Nanobody variants against an Anaerococcus ATP-cone domain-containing protein

The nanobody covers a mostly helical surface of its target, an ATP-cone domain-containing protein from Anaerococcus. The site combines lysines and arginines with a nonpolar patch of methionine, alanine and tyrosine, and extends to the target's C-terminal tail.

Target sequence: MTEKILTLLKEFLKNNNIEDLDIGEIMKSLSVDAIMSMISGNDEYVVKKNGNLEKFNADKLSRSIKNAADMAGMQLNSSDIAIILKDVADKLFHGDKKRLTRTNEVRNIVIDTLANEGFSKIRDAYEAYAQSQN

Starting binder sequence: ELQLVESGGGLVQAGGSLTVSCAASGRTIDDFYMGWSRQAPGKERELVAVITRDGFTYYADTVKGRFTISRDNAKNTLYLQMNSLKPEDTAMYYCAAVDDDESDKAYWGQGTQVTVSG

The two are predicted to dock like this:
């Protein structure tokens, strides 16, 4: 049983191009049921900076983009947000059939999407508060 | 819960200097991206400056070379040093903080008024 779960988890991580995580730490931090639900389900997940796995949450992402808009003095209507969120999710998960990504990749795709869709002032605020690589 | 309180605003003559401060309480600012936005009467809010937890900075083009953002984690305080002030810098200045890992959590201060005359 444990050997089967380890094999499935290792394969899940590999299929999502995430091979640097400590499988032993994942097994300590998540229940077997949570691991199996992640592997066999349809939800997408994000690897946080601390190595923890969290379900991708479109509402959480929407709020972060709205915060950036507020900081830049820009208004986004709900249809603009919906288009941005769909495009981000498509680039992160649906194009390559991935179910796992990293926080930094989410940030990079949001920055790219905002720029490509004409929201450069919001992109600048989002990048300034969400990206330290400058 | 992080709380932010700005201070140090006031009336200053054109060409002068002023430093505004943002005191944080409830949590330490160590893990936050911190920044300043401003809003003049009848205008939209604009981003002024941001400093990351690692010390990297962003400045709006309108303030580059005149304003300096800094943070003192030991005093739990963010600063904006404003030099060569112009009447168009007149605004309410707001402090903001965003969690490094959770950009959906933003915290705002109440603002401090800076008025540049003459």
């Amino acid at each position: 049983m444990t050997e089967k779960i380890l094999t499935l988890l290792k394969e899940f991580l590999k299929n999502n191009n995430i091979e640097d995580l400590d499988i032993g730490e994942i097994m300590k931090s998540l229940s077997v049921d949570a691991i199996m639900s992640m592997i066999s389900g349809n939800d997408e997940y994000v690897v946080k900076k601390n190595g923890n796995l969290e379900k991708f949450n479109a509402d959480k992402l929407s709020r972060s983009i709205k915060n950036a808009a507020d900081m830049a003095g820009m208004q986004l209507n709900s249809s603009d947000i919906a288009i941005i969120l769909k495009d981000v999710a498509d680039k992160l998960f649906h194009g390559d059939k991935k179910r796992l990504t990293r926080t930094n990749e989410v940030r990079n795709i949001v920055i790219d999407t905002l720029a490509n869709e004409g929201f450069s002032k919001i992109r600048d605020a989002y990048e300034a508060y969400a990206q330290s690589q400058n | 819960e992080l709380q932010l309180v700005e201070s140090g605003g006031g009336l200053v003559q054109a060409g002068g200097s002023l430093t505004v401060s943002c005191a944080a309480s409830g949590r330490t600012i160590d893990d936050f991206y911190m920044g300043w936005s401003r809003q003049a009467p009848g205008k939209e809010r604009e981003l002024v400056a941001v400093i990351t937890r690692d010390g990297f900075t962003y400045y709006a083009d309108t303030v580059k070379g005149r304003f300096t953002i800094s943070r003192d984690n030991a005093k739990n305080t963010l600063y904006l040093q404003m030099n060569s002030l112009k009447p168009e810098d007149t605004a309410m200045y707001y402090c903001a903080a965003v969690d490094d890992d959770e950009s959906d959590k933003a915290y705002w201060g109440q603002g401090t008024q800076v008025t540049v005359s003459g």

All structures and binding outcomes here come from computation, not experiment. Numbering runs sequentially along each chain rather than following an antibody scheme. Every edit is in the binder, and each step is compared with the current lead, initially the starting design.

1. Q: In the binder's CDR3 loop, Asp104 rests against target Lys60, forms a salt bridge with target Arg63 and bonds through its backbone to target Asn67, which binder Ala106 also touches. How do Asp104Gly and Ala106Gly affect complex formation? A: It is predicted to be strongly disfavoured, and the lead stays. No reliable binding geometry emerges. Lost charge pairing and a floppier loop may both contribute.

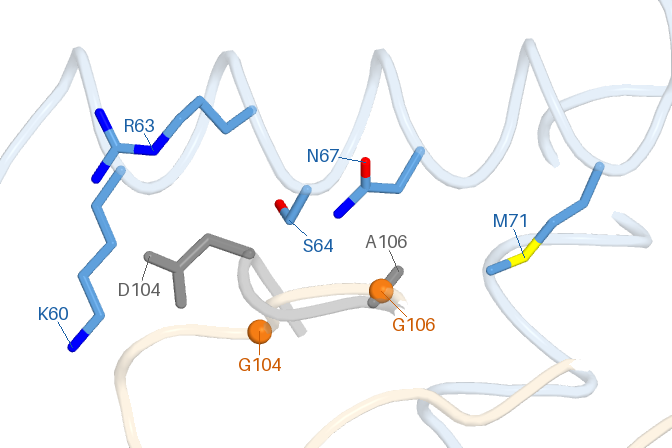
Asp104Gly and Ala106Gly overlaid on the earlier pose, with old side chains gray, new ones orange, and target Lys60, Arg63 and Asn67 blue. Only one of the repeated predictions is pictured each time, with dashes for its possible hydrogen bonds; the text counts only contacts that most of the models share.

2. Q: Binder Asp104 pairs with target Arg63, while binder Lys105 only grazes target Asn67. Would Asp104Glu with Lys105Arg be worth keeping? A: No, predicted binding declines. The binder cannot be placed with confidence. Both charges are preserved, so side-chain length or shape probably matters.

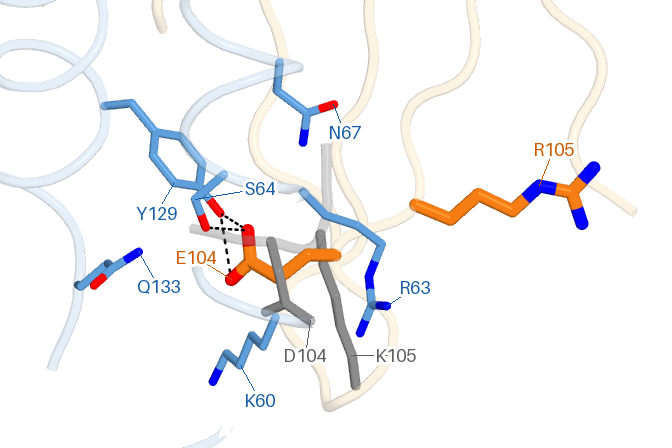
Asp104Glu and Lys105Arg with target Lys60, Arg63 and Asn67.

3. Q: Val50, in the binder's CDR2, sits against target Ala128 and Tyr129. A colleague asks whether Val50Met binds more poorly or more strongly than the current lead. Which is it? A: It is predicted to bind far more poorly and is dropped. No dependable pose results, which suggests that the longer methionine overfills a snug space.

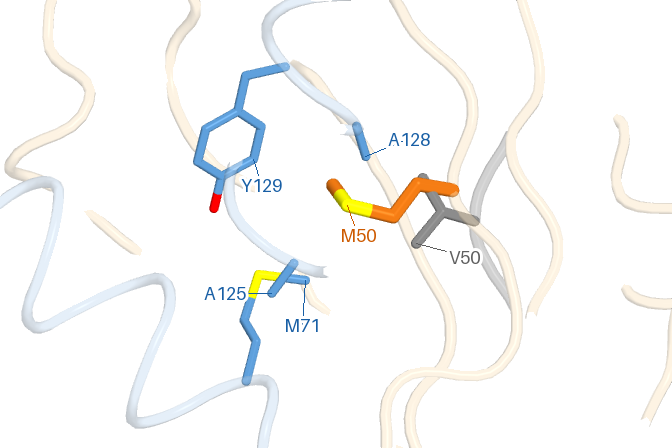
Val50Met with target Met71, Ala125, Ala128 and Tyr129.

4. Q: The backbone of binder Ser103 hydrogen-bonds to target Asn67, which binder Lys105 brushes. Do Ser103Thr and Lys105Arg tighten or loosen the modelled complex? A: They loosen it greatly and are discarded. The variant's placement is uncertain. Threonine's branching near the backbone might strain the loop, but the arginine could also be responsible.

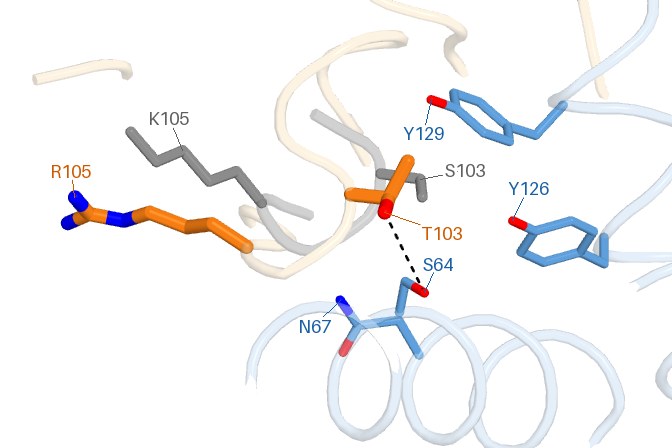
Ser103Thr and Lys105Arg with target Ser64, Asn67 and Tyr126.

5. Q: Binder Lys105 makes only glancing contact with target Asn67. What does Lys105Gly alone do to complex formation? A: It is predicted to be strongly disfavoured, so lysine stays. The model settles on no clear pose. So faint a contact does not explain the loss, though glycine may make CDR3 too flexible.

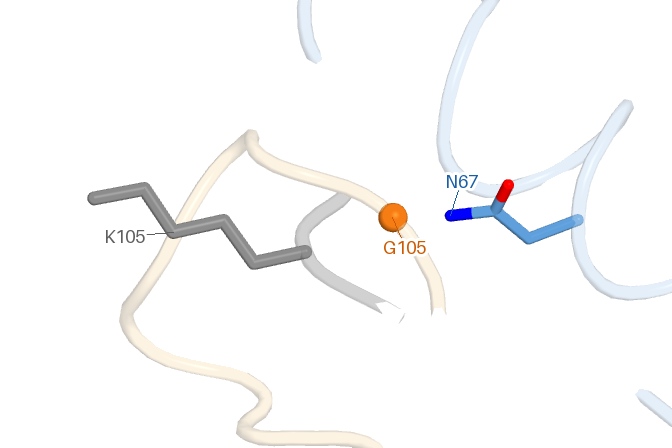
Lys105Gly overlaid on the earlier pose, with target Asn67.

6. Q: Binder Glu102 has no consistent partner, and binder Ser103 bonds through its backbone to target Asn67. Would Glu102Asp with Ser103Leu be worth adopting? A: Yes, predicted binding improves, and this becomes the current lead. Asp102 forms salt bridges with target Lys48 and Lys60, despite lying near the target's like-charged Glu54. Leu103 keeps the backbone bond and nestles against target Arg107, Tyr126 and Ala130. Charge pairing and nonpolar burial plausibly both help, but their shares cannot be separated.

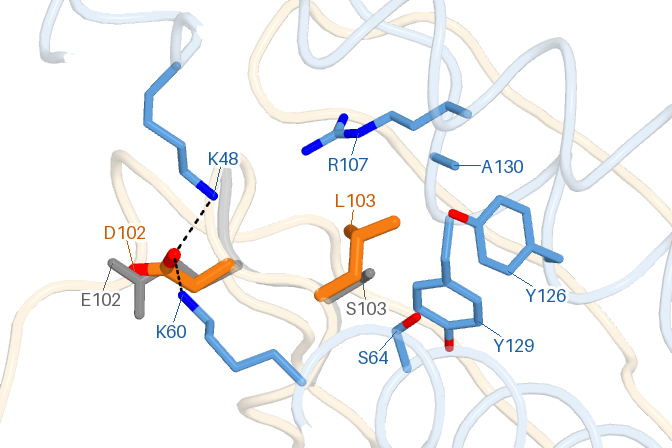
Glu102Asp and Ser103Leu with target Lys48, Lys60, Arg107, Tyr126 and Ala130.

7. Q: Binder Asp101 hydrogen-bonds with target Lys48 and Lys49, and binder Leu103 touches target Arg107, Tyr126 and Ala130. Would you tell a colleague that Asp101Arg with Leu103Glu binds better or worse? A: Far worse, by prediction, and the lead stands. No trustworthy complex appears. Arginine may repel the lysines, while glutamate may be costly to bury.

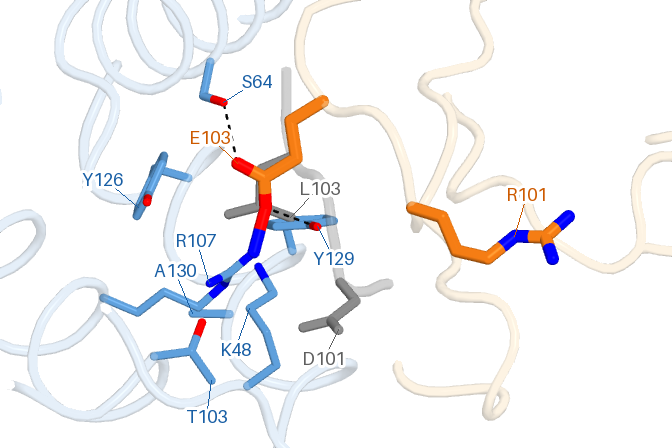
Asp101Arg and Leu103Glu with target Lys48, Arg107 and Tyr126.

8. Q: Arg53, in the binder's CDR2, makes no lasting contact with the target. Does Arg53Ser tighten or loosen the modelled complex? A: It tightens it, and the edit joins the current lead. Ser53 has no regular partner either. Binder Tyr33 gains a hydrogen bond to target Lys49, while binder Asp100 loses its salt bridge to that lysine. These contacts do not explain the gain, though shedding positive charge near a basic surface may help.

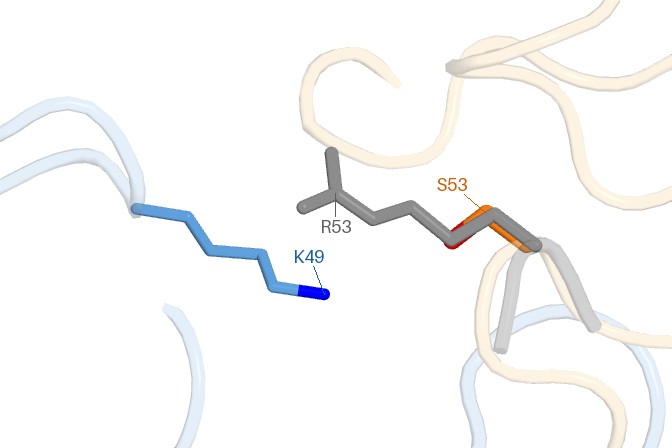
Arg53Ser with target Lys49.

9. Q: Binder Asp101 lies against target Lys48 and Lys49, and binder Asp104 against target Lys60 and Arg63. How do Asp101Ser and Asp104Thr affect complex formation? A: It is predicted to be heavily disfavoured, and both aspartates stay. The new contacts cannot be read reliably, but removing two negative charges probably weakens the match to these basic residues.

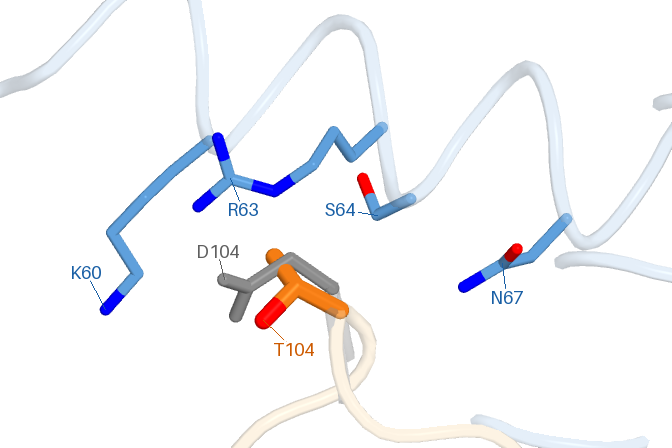
Asp104Thr with target Lys60, Arg63, Ser64 and Asn67.

10. Q: Binder Asp101 meets target Lys48 and Lys49, while binder Leu103 leans on target Arg107, Tyr126 and Ala130. Are Asp101Asn and Leu103Ile worth keeping? A: No, predicted binding falls steeply. Although the side chains hardly change in size, no convincing pose is found. The lost charge, the shifted branch point or both may be the cause.

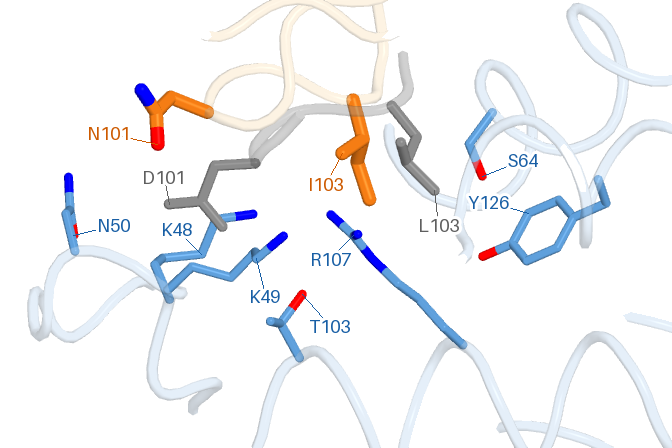
Asp101Asn and Leu103Ile overlaid on the earlier pose, with target Lys48, Lys49, Arg107 and Tyr126.

11. Q: Tyr33, in the binder's CDR1, hydrogen-bonds to target Lys49 and covers target Tyr129 and Ala130. Binder Asp100 bonds through its backbone to target Arg107. Should a colleague expect weaker or stronger binding from Tyr33Ala with Asp100Glu? A: Stronger binding is predicted, and both edits enter the current lead. Ala33 still touches target Tyr129. Glu100 keeps the backbone bond and adds a hydrogen bond to target Ser132, which binder Thr52 and Ser53 now also contact. Removing the ring and lengthening the acid may together let the target's tail settle closer.

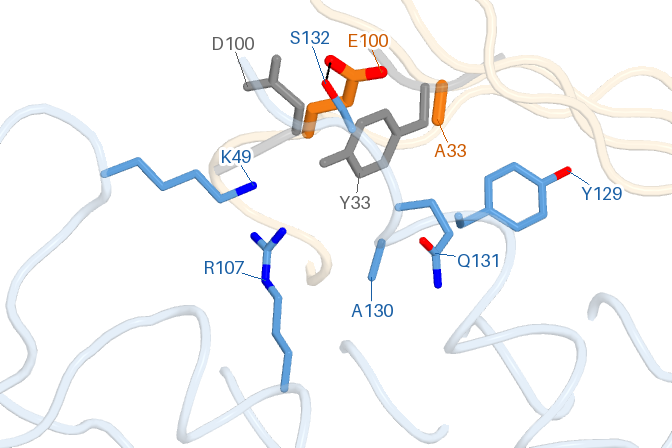
Tyr33Ala and Asp100Glu with target Lys49, Arg107, Tyr129 and Ser132.

12. Q: Binder Ala33 touches target Tyr129, and binder Asp102 bridges target Lys48 and Lys60. Do Ala33Val and Asp102Leu tighten or loosen the modelled complex? A: They loosen it, and the lead is unchanged. Val33 keeps the tyrosine contact, but Leu102 merely rests on target Lys48, and binder Ser53 loses its bonds to the tail. The missing salt bridges are a likely cost, even though binder Glu100 gains one with target Lys49.

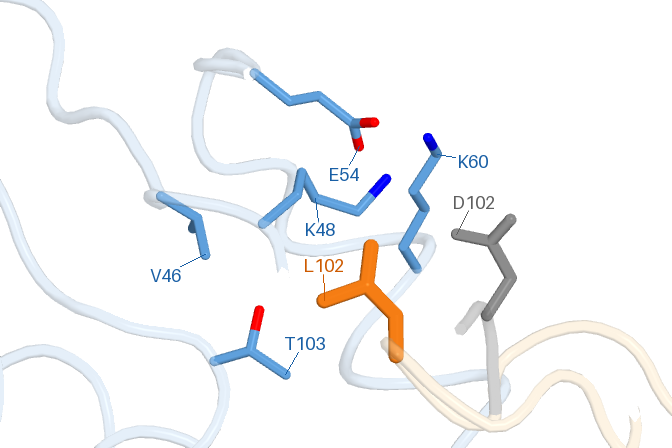
Asp102Leu with target Lys48, Glu54 and Lys60.

13. Q: Binder Asp102 pairs with target Lys48 and Lys60, and binder Leu103 fits against target Arg107, Tyr126 and Ala130. What do Asp102Arg and Leu103Ala do to complex formation? A: It is predicted to be disfavoured, so neither is kept. Arg102 brings positive charge close to target Lys60, and Ala103 retains only the backbone bond to target Asn67. Repulsion and lost packing probably combine.

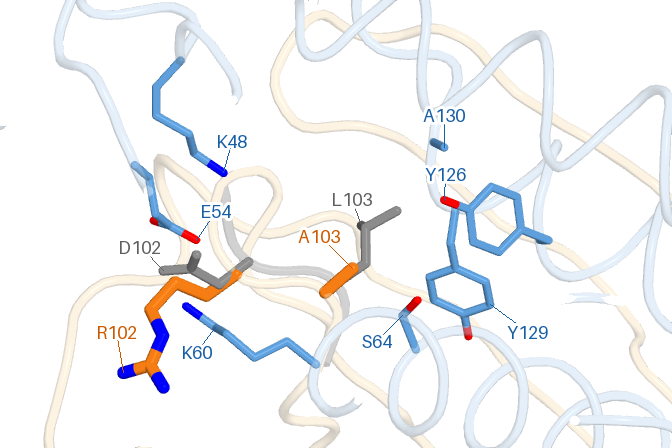
Asp102Arg and Leu103Ala with target Lys48, Lys60, Tyr126 and Ala130.

14. Q: Tyr58, in the binder's CDR2, lies on target Ala128, and binder Leu103 on target Arg107, Tyr126 and Ala130. Would Tyr58Phe with Leu103Ile be worth adopting? A: No, predicted binding declines sharply. Phe58 keeps its alanine contact, while Ile103 touches target Ser64 and Tyr126 but no longer target Arg107 or Ala130. Binder Gly35 and Leu47 also lose backbone bonds to the target. Isoleucine's shape may shift the fit, though the missing tyrosine hydroxyl could matter too.

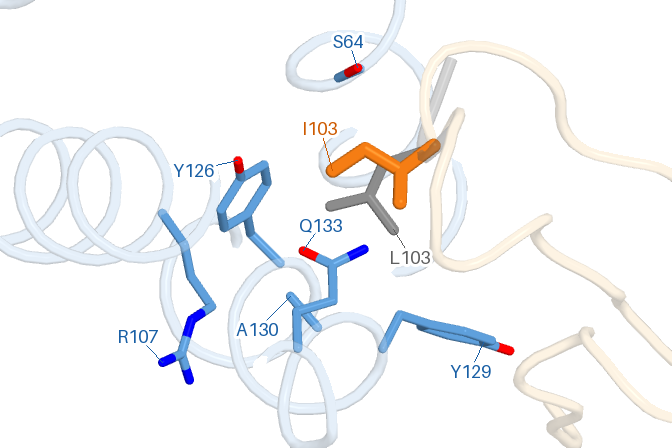
Leu103Ile with target Ser64, Arg107, Tyr126 and Ala130.

15. Q: Binder Ala33 meets target Tyr129, and binder Asp104 engages target Lys60, Arg63 and Asn67. A colleague wonders how Ala33Arg with Asp104Leu compares with the current lead. What is your view? A: It is predicted to bind much more poorly and is set aside. Its position on the target is unresolved. Arginine may crowd the interface, and leucine cannot form the salt bridge.

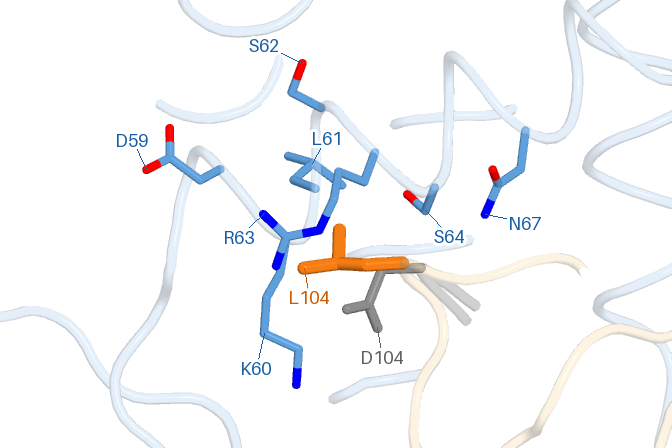
Asp104Leu overlaid on the earlier pose, with target Lys60, Arg63 and Asn67.

16. Q: Binder Ser53 hydrogen-bonds to target Ser132 and Asn134, and binder Tyr58 rests on target Ala128. Do Ser53Ile and Tyr58Leu tighten or loosen the modelled complex? A: They loosen it greatly and are not kept. Leu58 still reaches the alanine, but Ile53 finds no stable partner, and binder Thr52 and Asp54 lose their packing against target Ser132. A weaker hold on the tail is a plausible cause, alongside loss of the aromatic ring.

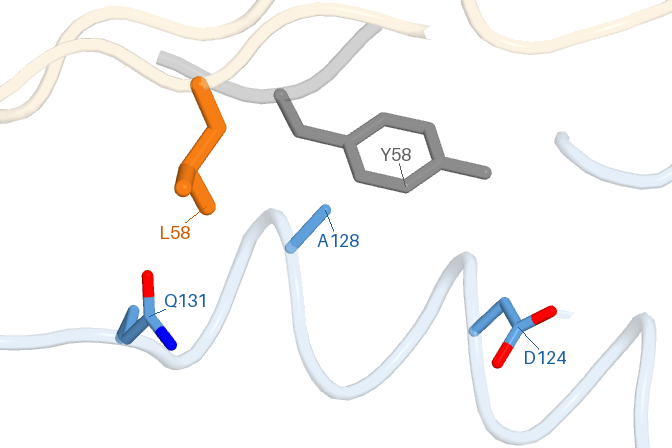
Tyr58Leu with target Asp124, Ala128 and Gln131.

The best design overall comes from step 11 and carries Tyr33Ala, Arg53Ser, Asp100Glu, Glu102Asp and Ser103Leu. It is predicted to bind far better than the start, with a confidently modelled interface.

Final binder sequence: ELQLVESGGGLVQAGGSLTVSCAASGRTIDDFAMGWSRQAPGKERELVAVITSDGFTYYADTVKGRFTISRDNAKNTLYLQMNSLKPEDTAMYYCAAVDEDDLDKAYWGQGTQVTVSG

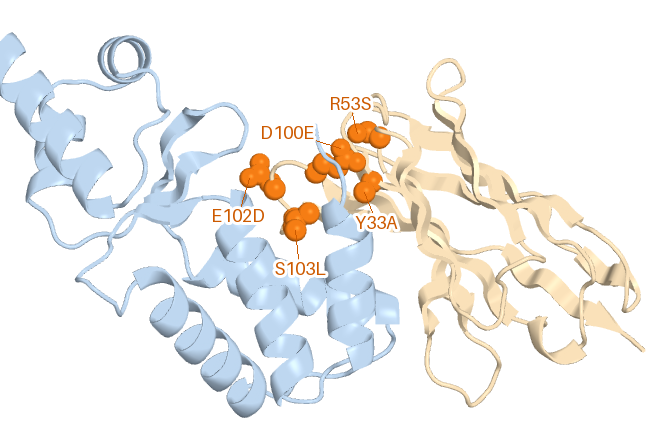
The final complex, with the target pale blue, the binder pale orange and side chains that differ from the start as orange spheres.

Against this target, the predictions favour an acidic CDR3. Binder Asp102 pairs with target Lys48 and Lys60, binder Asp104 pairs with target Arg63, and every variant replacing either of them or binder Asp101 fares worse. Amid these acids, leucine is favoured at binder position 103, against target Arg107, Tyr126 and Ala130.

The target's nonpolar patch of Met71, Ala125, Ala128 and Tyr129 is covered by the binder's compact Ala33, Val50 and Val98, together with its Leu47, Tyr58 and Trp108. The target's tail appears to suit polar partners such as binder Ser53 and Glu100.

The predictions argue against methionine at binder position 50 and glycine at 105, and prefer serine to arginine at 53, each tested alone. With less certainty, because the edits come in pairs, they discourage positive charge at 33, 101 or 102, a nonpolar residue at 53, replacing Tyr58, and even conservative edits such as Leu103Ile or Asp104Glu.